Q: What surface of the target does this nanobody cover?

A: A patch of helices, short strands and a hydrophobic loop on a Fido domain-containing protein from Bacillales. All structures and effects here come from comparing predicted interfaces, not from measurements.

Q: The target sequence is: MKKLSKELAFVINQRMIADYSPGEMVGVKEMGLLESAIERPFQTMFGDPLYPNVFDKATALFESIAKNHVFFNGNKRTALGCVMYFLYINDQKCVLPADVAADLVVDFVTKKKSFADVVELLKKNSVYVGN

The starting nanobody is: QWQLVESGGGLVQAGGSLRLSCTASGRISSDEVYGWYRQTAGNEREWVALIHFRDSTLYADSVKGRFTISRDNAKNTVYLQMNSLKPEDTAVYYCAAYNIGNYFILNPKNADSWGQGTPVTVSS

This is the structural model for those sequences.
Amino acid sequence: MKKLSKELAFVINQRMIADYSPGEMVGVKEMGLLESAIERPFQTMFGDPLYPNVFDKATALFESIAKNHVFFNGNKRTALGCVMYFLYINDQKCVLPADVAADLVVDFVTKKKSFADVVELLKKNSVYVGN
Amino acid sequence: QWQLVESGGGLVQAGGSLRLSCTASGRISSDEVYGWYRQTAGNEREWVALIHFRDSTLYADSVKGRFTISRDNAKNTVYLQMNSLKPEDTAVYYCAAYNIGNYFILNPKNADSWGQGTPVTVSS
Repeated sequence: MKKLSKELAFVINQRMIADYSPGEMVGVKEMGLLESAIERPFQTMFGDPLYPNVFDKATALFESIAKNHVFFNGNKRTALGCVMYFLYINDQKCVLPADVAADLVVDFVTKKKSFADVVELLKKNSVYVGN
Repeated sequence: QWQLVESGGGLVQAGGSLRLSCTASGRISSDEVYGWYRQTAGNEREWVALIHFRDSTLYADSVKGRFTISRDNAKNTVYLQMNSLKPEDTAVYYCAAYNIGNYFILNPKNADSWGQGTPVTVSS
């Protein structure tokens, strides 16, 4: 299973700023937090994956970016973008209407949706696109 | 090039049902995503339902359990079955199509094709 690269995460942040909040500062504020966010999906405990499937891994990545100040700006939108690209490089195409995507971020940050709720939403809205 | 034509709208009593059709001219690929939107006067278009690849479906909270989106590829047609209609469902209903691979987040501004709309009025 493929990790999201720091370079791709930066490009996603740059794109989100350009598309949704032009003029705001682009870039990584806390490189250590970005590195931790990228690695978290692949953590193990006693030799077992903490996040065993691709949707668990995507949700861990989303949580780390959405809830921390990884980037100077656009952390919530960048977290969404990172989830979508992480799923896509791992052969899952997730497509959401804009209203659903916005509610997902707000509901997760305000604890109206649990970790498991996000996993299920991503799973229900993804299709396998690998060869 | 898609052209989308909606039909099936009309006047119905609260609690009643309607089935909307969206017929595409030209060839429809199984890789396309289709949605229904609705619009009331003075407001932006509101997403209602979406049908993904392999007929996976998603619904706005306001219509879950009452509306069903489906597709018949042989007829190049997407349907919206609307049951238990309420006066607040009154709107012009639009069909939209999206090409795969271009977008992860879908909104009205990035639809590749729209129909002209079919009005639905739900009387109390």

Numbering runs sequentially along each chain, without an antibody scheme. What do the nanobody replacements L50P and F53P do?

A: They are predicted to be harmful relative to the parent sequence, meaning the best design so far. In CDR2, Leu50 rests on target Pro97 and Phe53 on target Val127. The model cannot place the mutant reliably; the prolines may distort the backbone as well as remove packing surface.

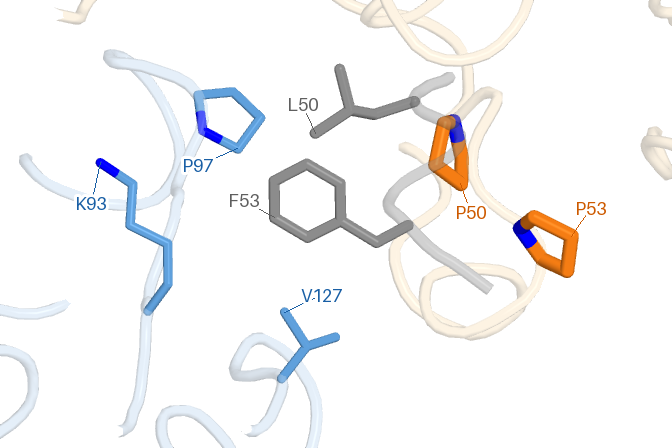
L50P and F53P on the earlier pose, with old side chains gray, new ones orange, and target Lys93, Pro97 and Val127 blue. Throughout, dashed lines are the polar contacts of just the one model drawn; the description keeps to bonds found in a majority of the models.

Q: What about L50Y with Y103F?

A: This mutant comes out behind. In the parent sequence, Leu50 meets target Pro97, and Tyr103 in CDR3 hydrogen-bonds through its backbone to target Lys93. Phenylalanine could keep that bond, but the new binding mode is uncertain, leaving the loss unexplained.

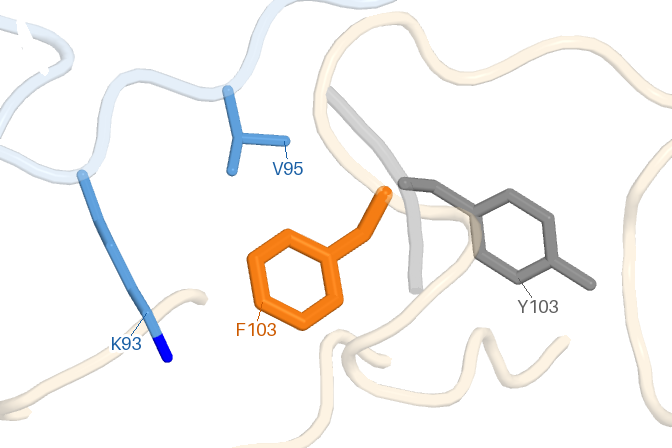
Y103F beside target Lys93 and Val95.

Q: And L50I with L106G?

A: A predicted loss, with no dependable placement. Leu106 in CDR3 lies against target Val95 and pairs its backbone with target Leu96 and Ala98. Flexible glycine may loosen that pairing, though isoleucine's different branching near target Pro97 could also matter.

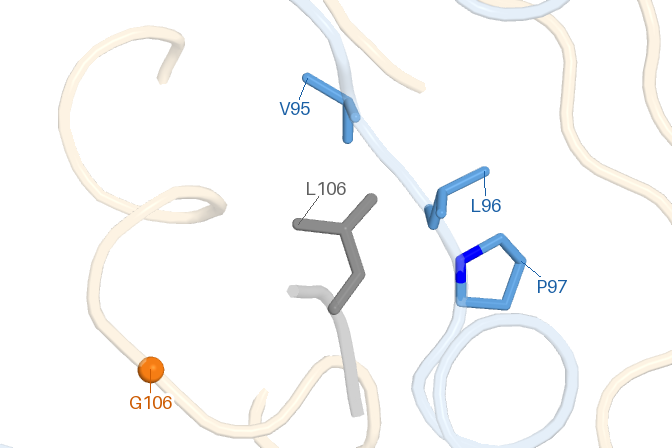
L106G on the earlier pose, with target Val95, Leu96 and Pro97.

Q: How do H52L and F104G fare?

A: The mutant is less likely to bind, by the model, and its position is unclear. His52 in CDR2 touches target Val95 and hydrogen-bonds to its backbone. Phe104 in CDR3 nestles among target Met84, Tyr85, Tyr88 and Lys93. Leucine's side chain cannot hydrogen-bond and glycine has no ring to bury, so either could be costly.

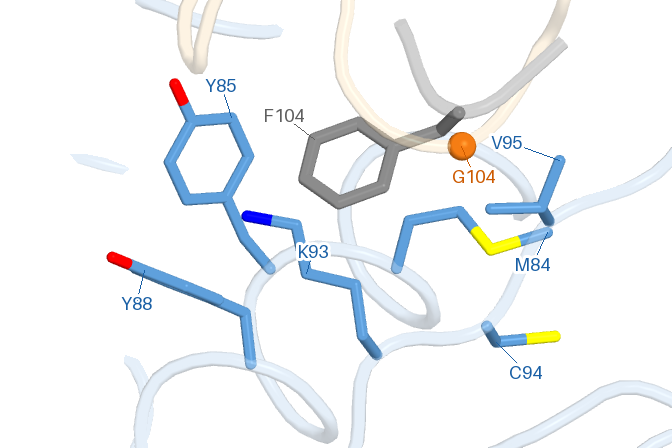
F104G among target Met84, Tyr85, Tyr88 and Lys93.

Q: What of L58H with F104M?

A: The pair is predicted to be harmful, and the new contacts are unresolved. Leu58 in CDR2 sits against target Pro97 and Asn125, where histidine would be more polar. Methionine stays hydrophobic but may suit the target's tyrosines less well than a flat ring.

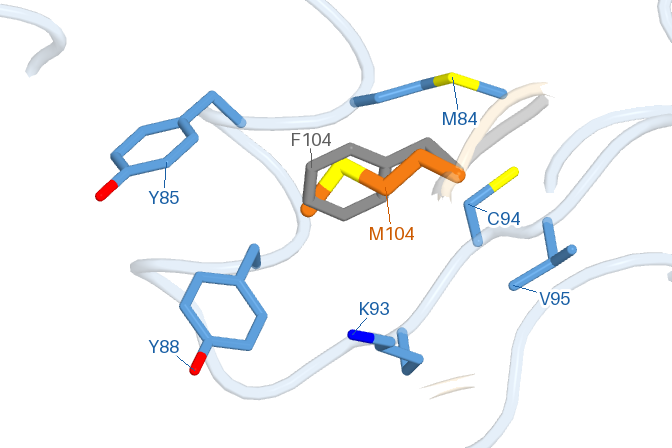
F104M among target Met84, Tyr85 and Tyr88.

Q: And L50Y with L58I?

A: Together they are predicted to be harmless, about level with the parent sequence, which is retained. Both new side chains still meet target Pro97, although Ile58 lacks leucine's contact with target Asn125. At target Val95, the nanobody's Phe53 gains packing while His52 loses its hydrogen bond, so the changes may offset each other.

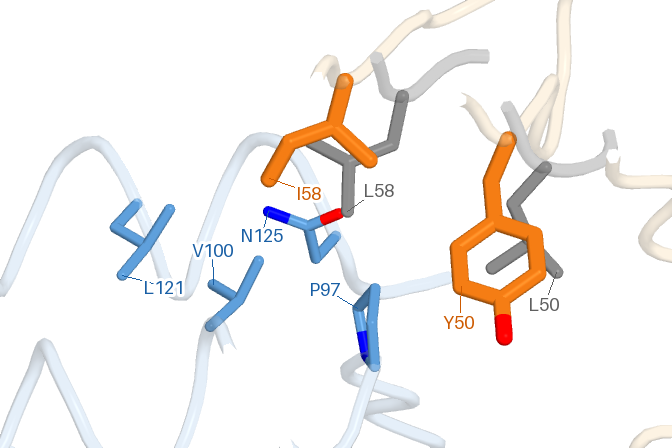
L50Y and L58I near target Pro97, Val100 and Asn125.

Q: What happens with F53V and F104L?

A: The mutant falls behind in the prediction, without a trustworthy arrangement. Smaller aliphatic groups replace the rings that cover target Val127 and the patch around target Tyr85, plausibly filling those surfaces less well.

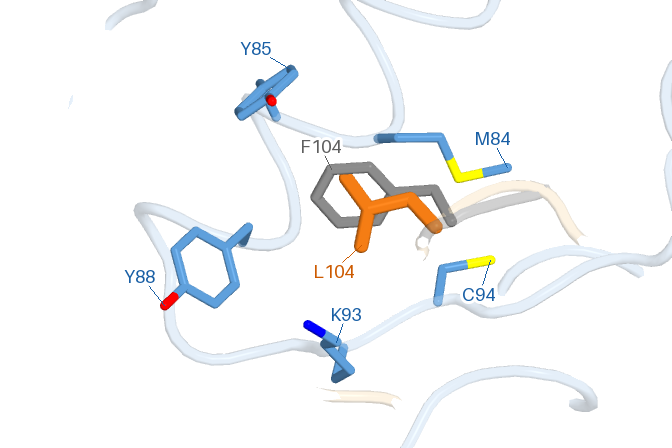
F104L with target Met84, Tyr85 and Tyr88.

Q: How about Y103V with L106W?

A: That is a predicted loss, and the docking is uncertain. Both original residues bond through their backbones, Tyr103 to target Lys93 and Leu106 to target Leu96 and Ala98. Bulky tryptophan may crowd this close approach, or valine may reshape CDR3.

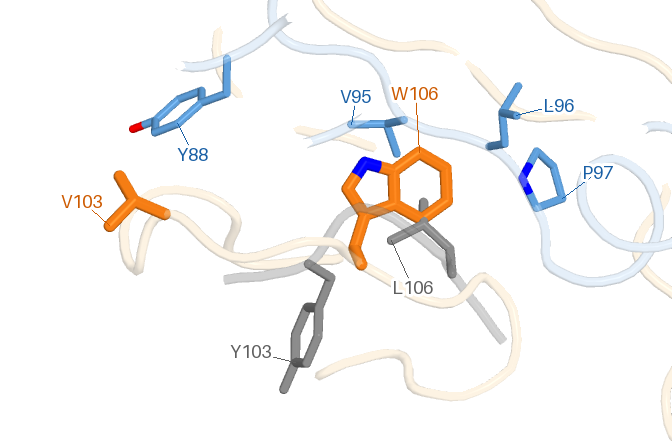
Y103V and L106W on the earlier pose, with target Tyr88, Val95, Leu96 and Pro97.

Q: And F53Y with I105V?

A: By the model, binding becomes less likely. Tyrosine adds a hydroxyl to the ring on target Val127, while valine shortens the CDR3 side chain on target Ala98. With no reliable complex, the contacts cannot explain why such modest replacements hurt.

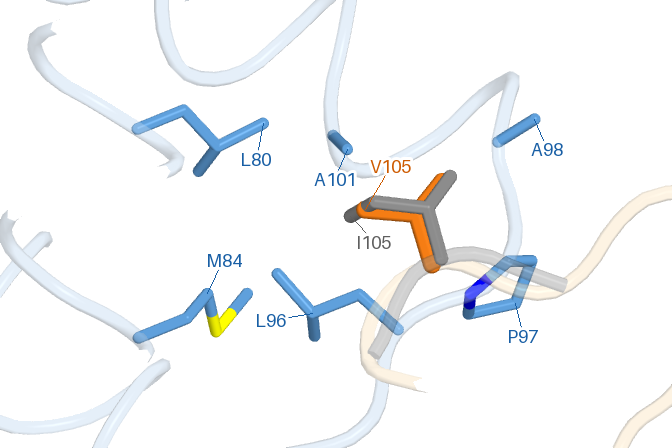
I105V near target Leu96, Ala98 and Ala101.

Q: What do H52Y and G101E do?

A: They bring a predicted gain, and both enter the parent sequence. Tyr52 trades histidine's contacts with target Val95 for packing against target Pro97 and Asn125, plus a hydrogen bond to the latter. Position 101 in CDR3 only grazes target Lys93, before and after.

Elsewhere, nanobody Asp31 reaches target Val127, and Phe53 adds target Val95 and Asn125. Framework Trp47 loses target Pro97 and Val100, and Leu50 also leaves Pro97. The interface seems to shift, and neither replacement can take sole credit.

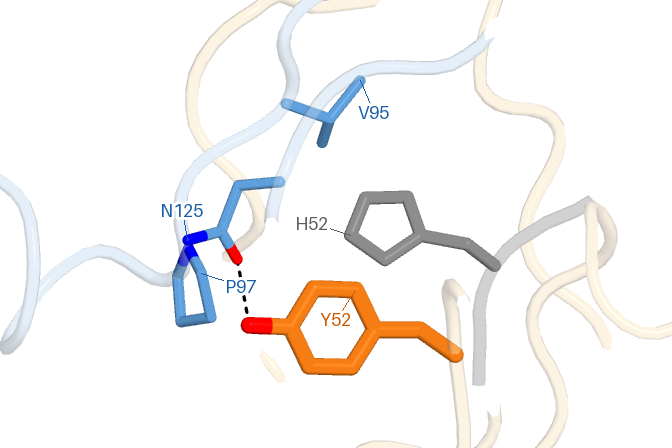
H52Y with target Val95, Pro97 and Asn125.

Q: From there, what about Y52T with L106D?

A: A large predicted loss, with no settled placement. Threonine is probably too short to reproduce Tyr52's contacts with target Pro97 and Asn125. Aspartate would bring a charge to where Leu106 pairs with the target's hydrophobic loop.

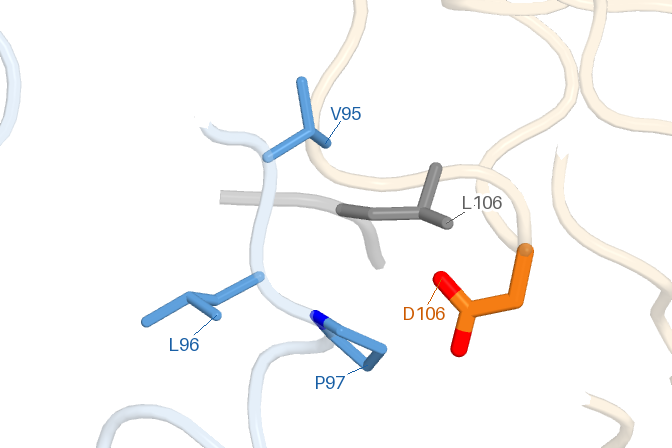
L106D on the earlier pose, with target Val95, Leu96 and Pro97.

Q: And Y52F with L106F?

A: This mutant comes out far behind and cannot be positioned with confidence. Phe52 lacks a hydroxyl to offer target Asn125, and a ring at 106 may obstruct backbone pairing with target Leu96 and Ala98.

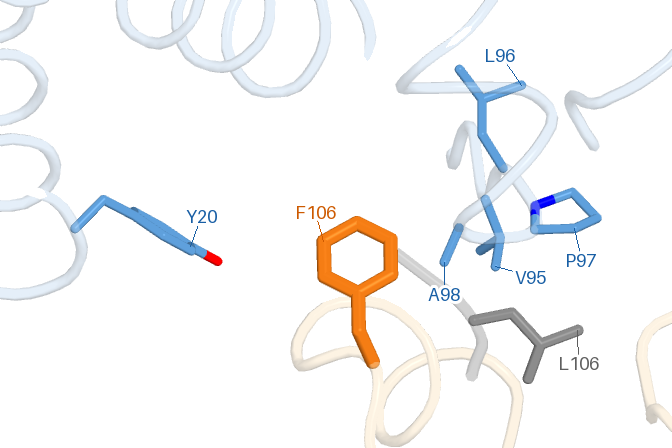
L106F on the earlier pose, with target Tyr20, Val95, Leu96 and Ala98.

Q: How does Y34M with Y52H compare?

A: It comes out far ahead in the prediction and becomes the parent sequence. The restored His52 touches and hydrogen-bonds to target Asn125, giving up tyrosine's contact with target Pro97. Nanobody Trp47 now lies against target Pro97, Asp99 and Val100, while Asp31 leaves target Val127. Neither tyrosine nor methionine at 34, in CDR1, contacts the target steadily, so any contribution there is presumably indirect, perhaps through loop support.

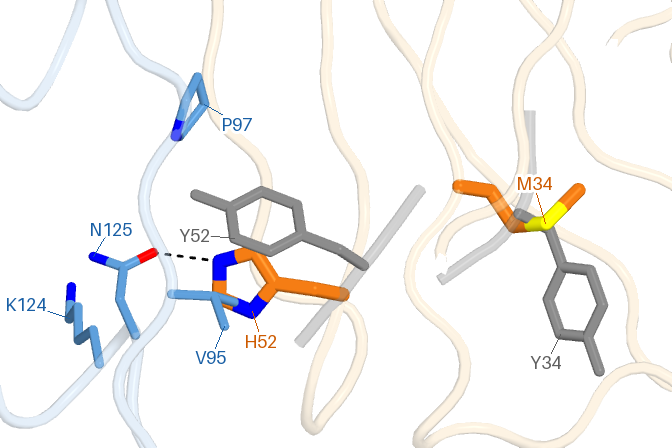
Y34M and Y52H, shown with target Val95, Pro97, Lys124 and Asn125.

Q: What about Y103F with N107T?

A: The pair is predicted to be helpful, and both are carried forward. Phe103 keeps the backbone hydrogen bond to target Lys93, which needs no hydroxyl. Thr107 in CDR3, like the asparagine before it, merely brushes target Ala98. These unchanged contacts do not explain the gain.

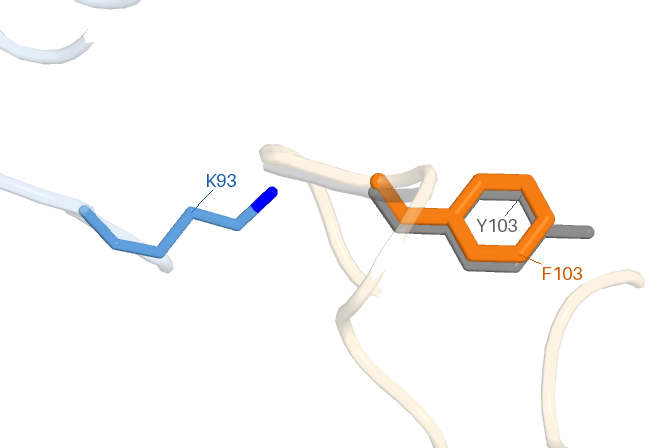
Y103F beside target Lys93.

Q: And F53W with R54D?

A: The model makes this mutant far less likely to bind and finds no convincing fit. In the parent sequence, Phe53 spans target Val95, Asn125, Ser126 and Val127, while Arg54 hydrogen-bonds to the backbone of target Lys124 and Ser126. Tryptophan may be too large, and short, negative aspartate cannot donate hydrogen bonds to carbonyls as arginine can.

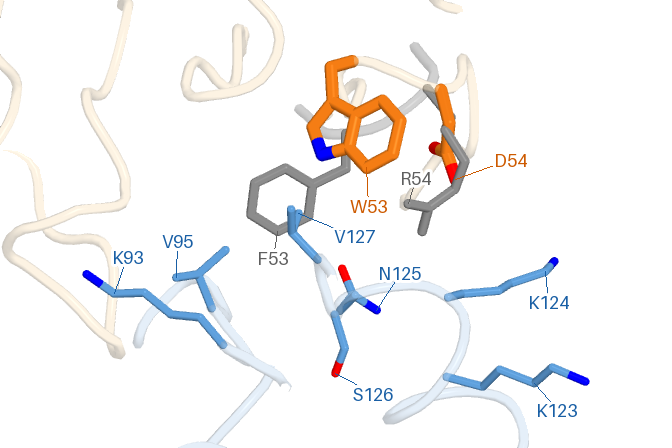
F53W and R54D with target Val95, Lys124, Asn125, Ser126 and Val127.

Q: What does R54D do alongside F104G?

A: Together they are predicted to be very harmful, leaving the complex poorly defined. The mutant gives up both the arginine that bonds to the target backbone and the ring against target Met84, Tyr85 and Tyr88, probably weakening separate anchors at once.

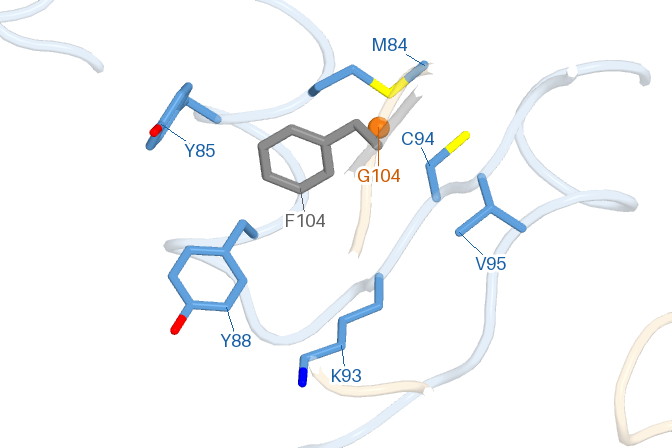
F104G near target Met84, Tyr85, Tyr88 and Lys93.

Q: Which design is best overall?

A: The one carrying Y34M, G101E, Y103F and N107T, with histidine again at 52. It comes out far ahead of the start, with a confidently predicted interface.

Its sequence is: QWQLVESGGGLVQAGGSLRLSCTASGRISSDEVMGWYRQTAGNEREWVALIHFRDSTLYADSVKGRFTISRDNAKNTVYLQMNSLKPEDTAVYYCAAYNIENFFILTPKNADSWGQGTPVTVSS

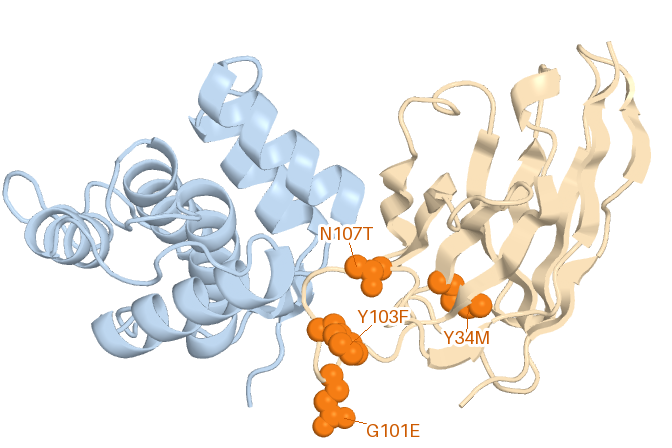
The whole final complex, with the target pale blue, the nanobody pale orange and side chains that differ from the start as orange spheres.

Q: What does this target want from a binder?

A: The predictions favor a CDR3 whose backbone bonds to target Lys93, Leu96 and Ala98. It presents phenylalanine at 104 to target Met84, Tyr85 and Tyr88, and medium-sized aliphatic side chains, Ile105 and Leu106, to the stretch from target Val95 to Ala98.

In CDR2, they favor a hydrogen-bonding ring at 52 for target Asn125, phenylalanine at 53 across target Val95 and Val127, and arginine at 54 for the target backbone. Nanobody Trp47, Leu50 and Leu58 cover target Pro97, with Tyr50 and Ile58 tolerated together. Met34, Glu101, Phe103 and Thr107 are worth keeping, though their separate contributions are unknown.

The predictions disfavor mutants with prolines in CDR2, aspartate at 54, substitutes for Phe53 or Phe104, or glycine, aspartate or an aromatic ring at 106. Each of those warnings rests on paired replacements, so blame for any single one remains an inference.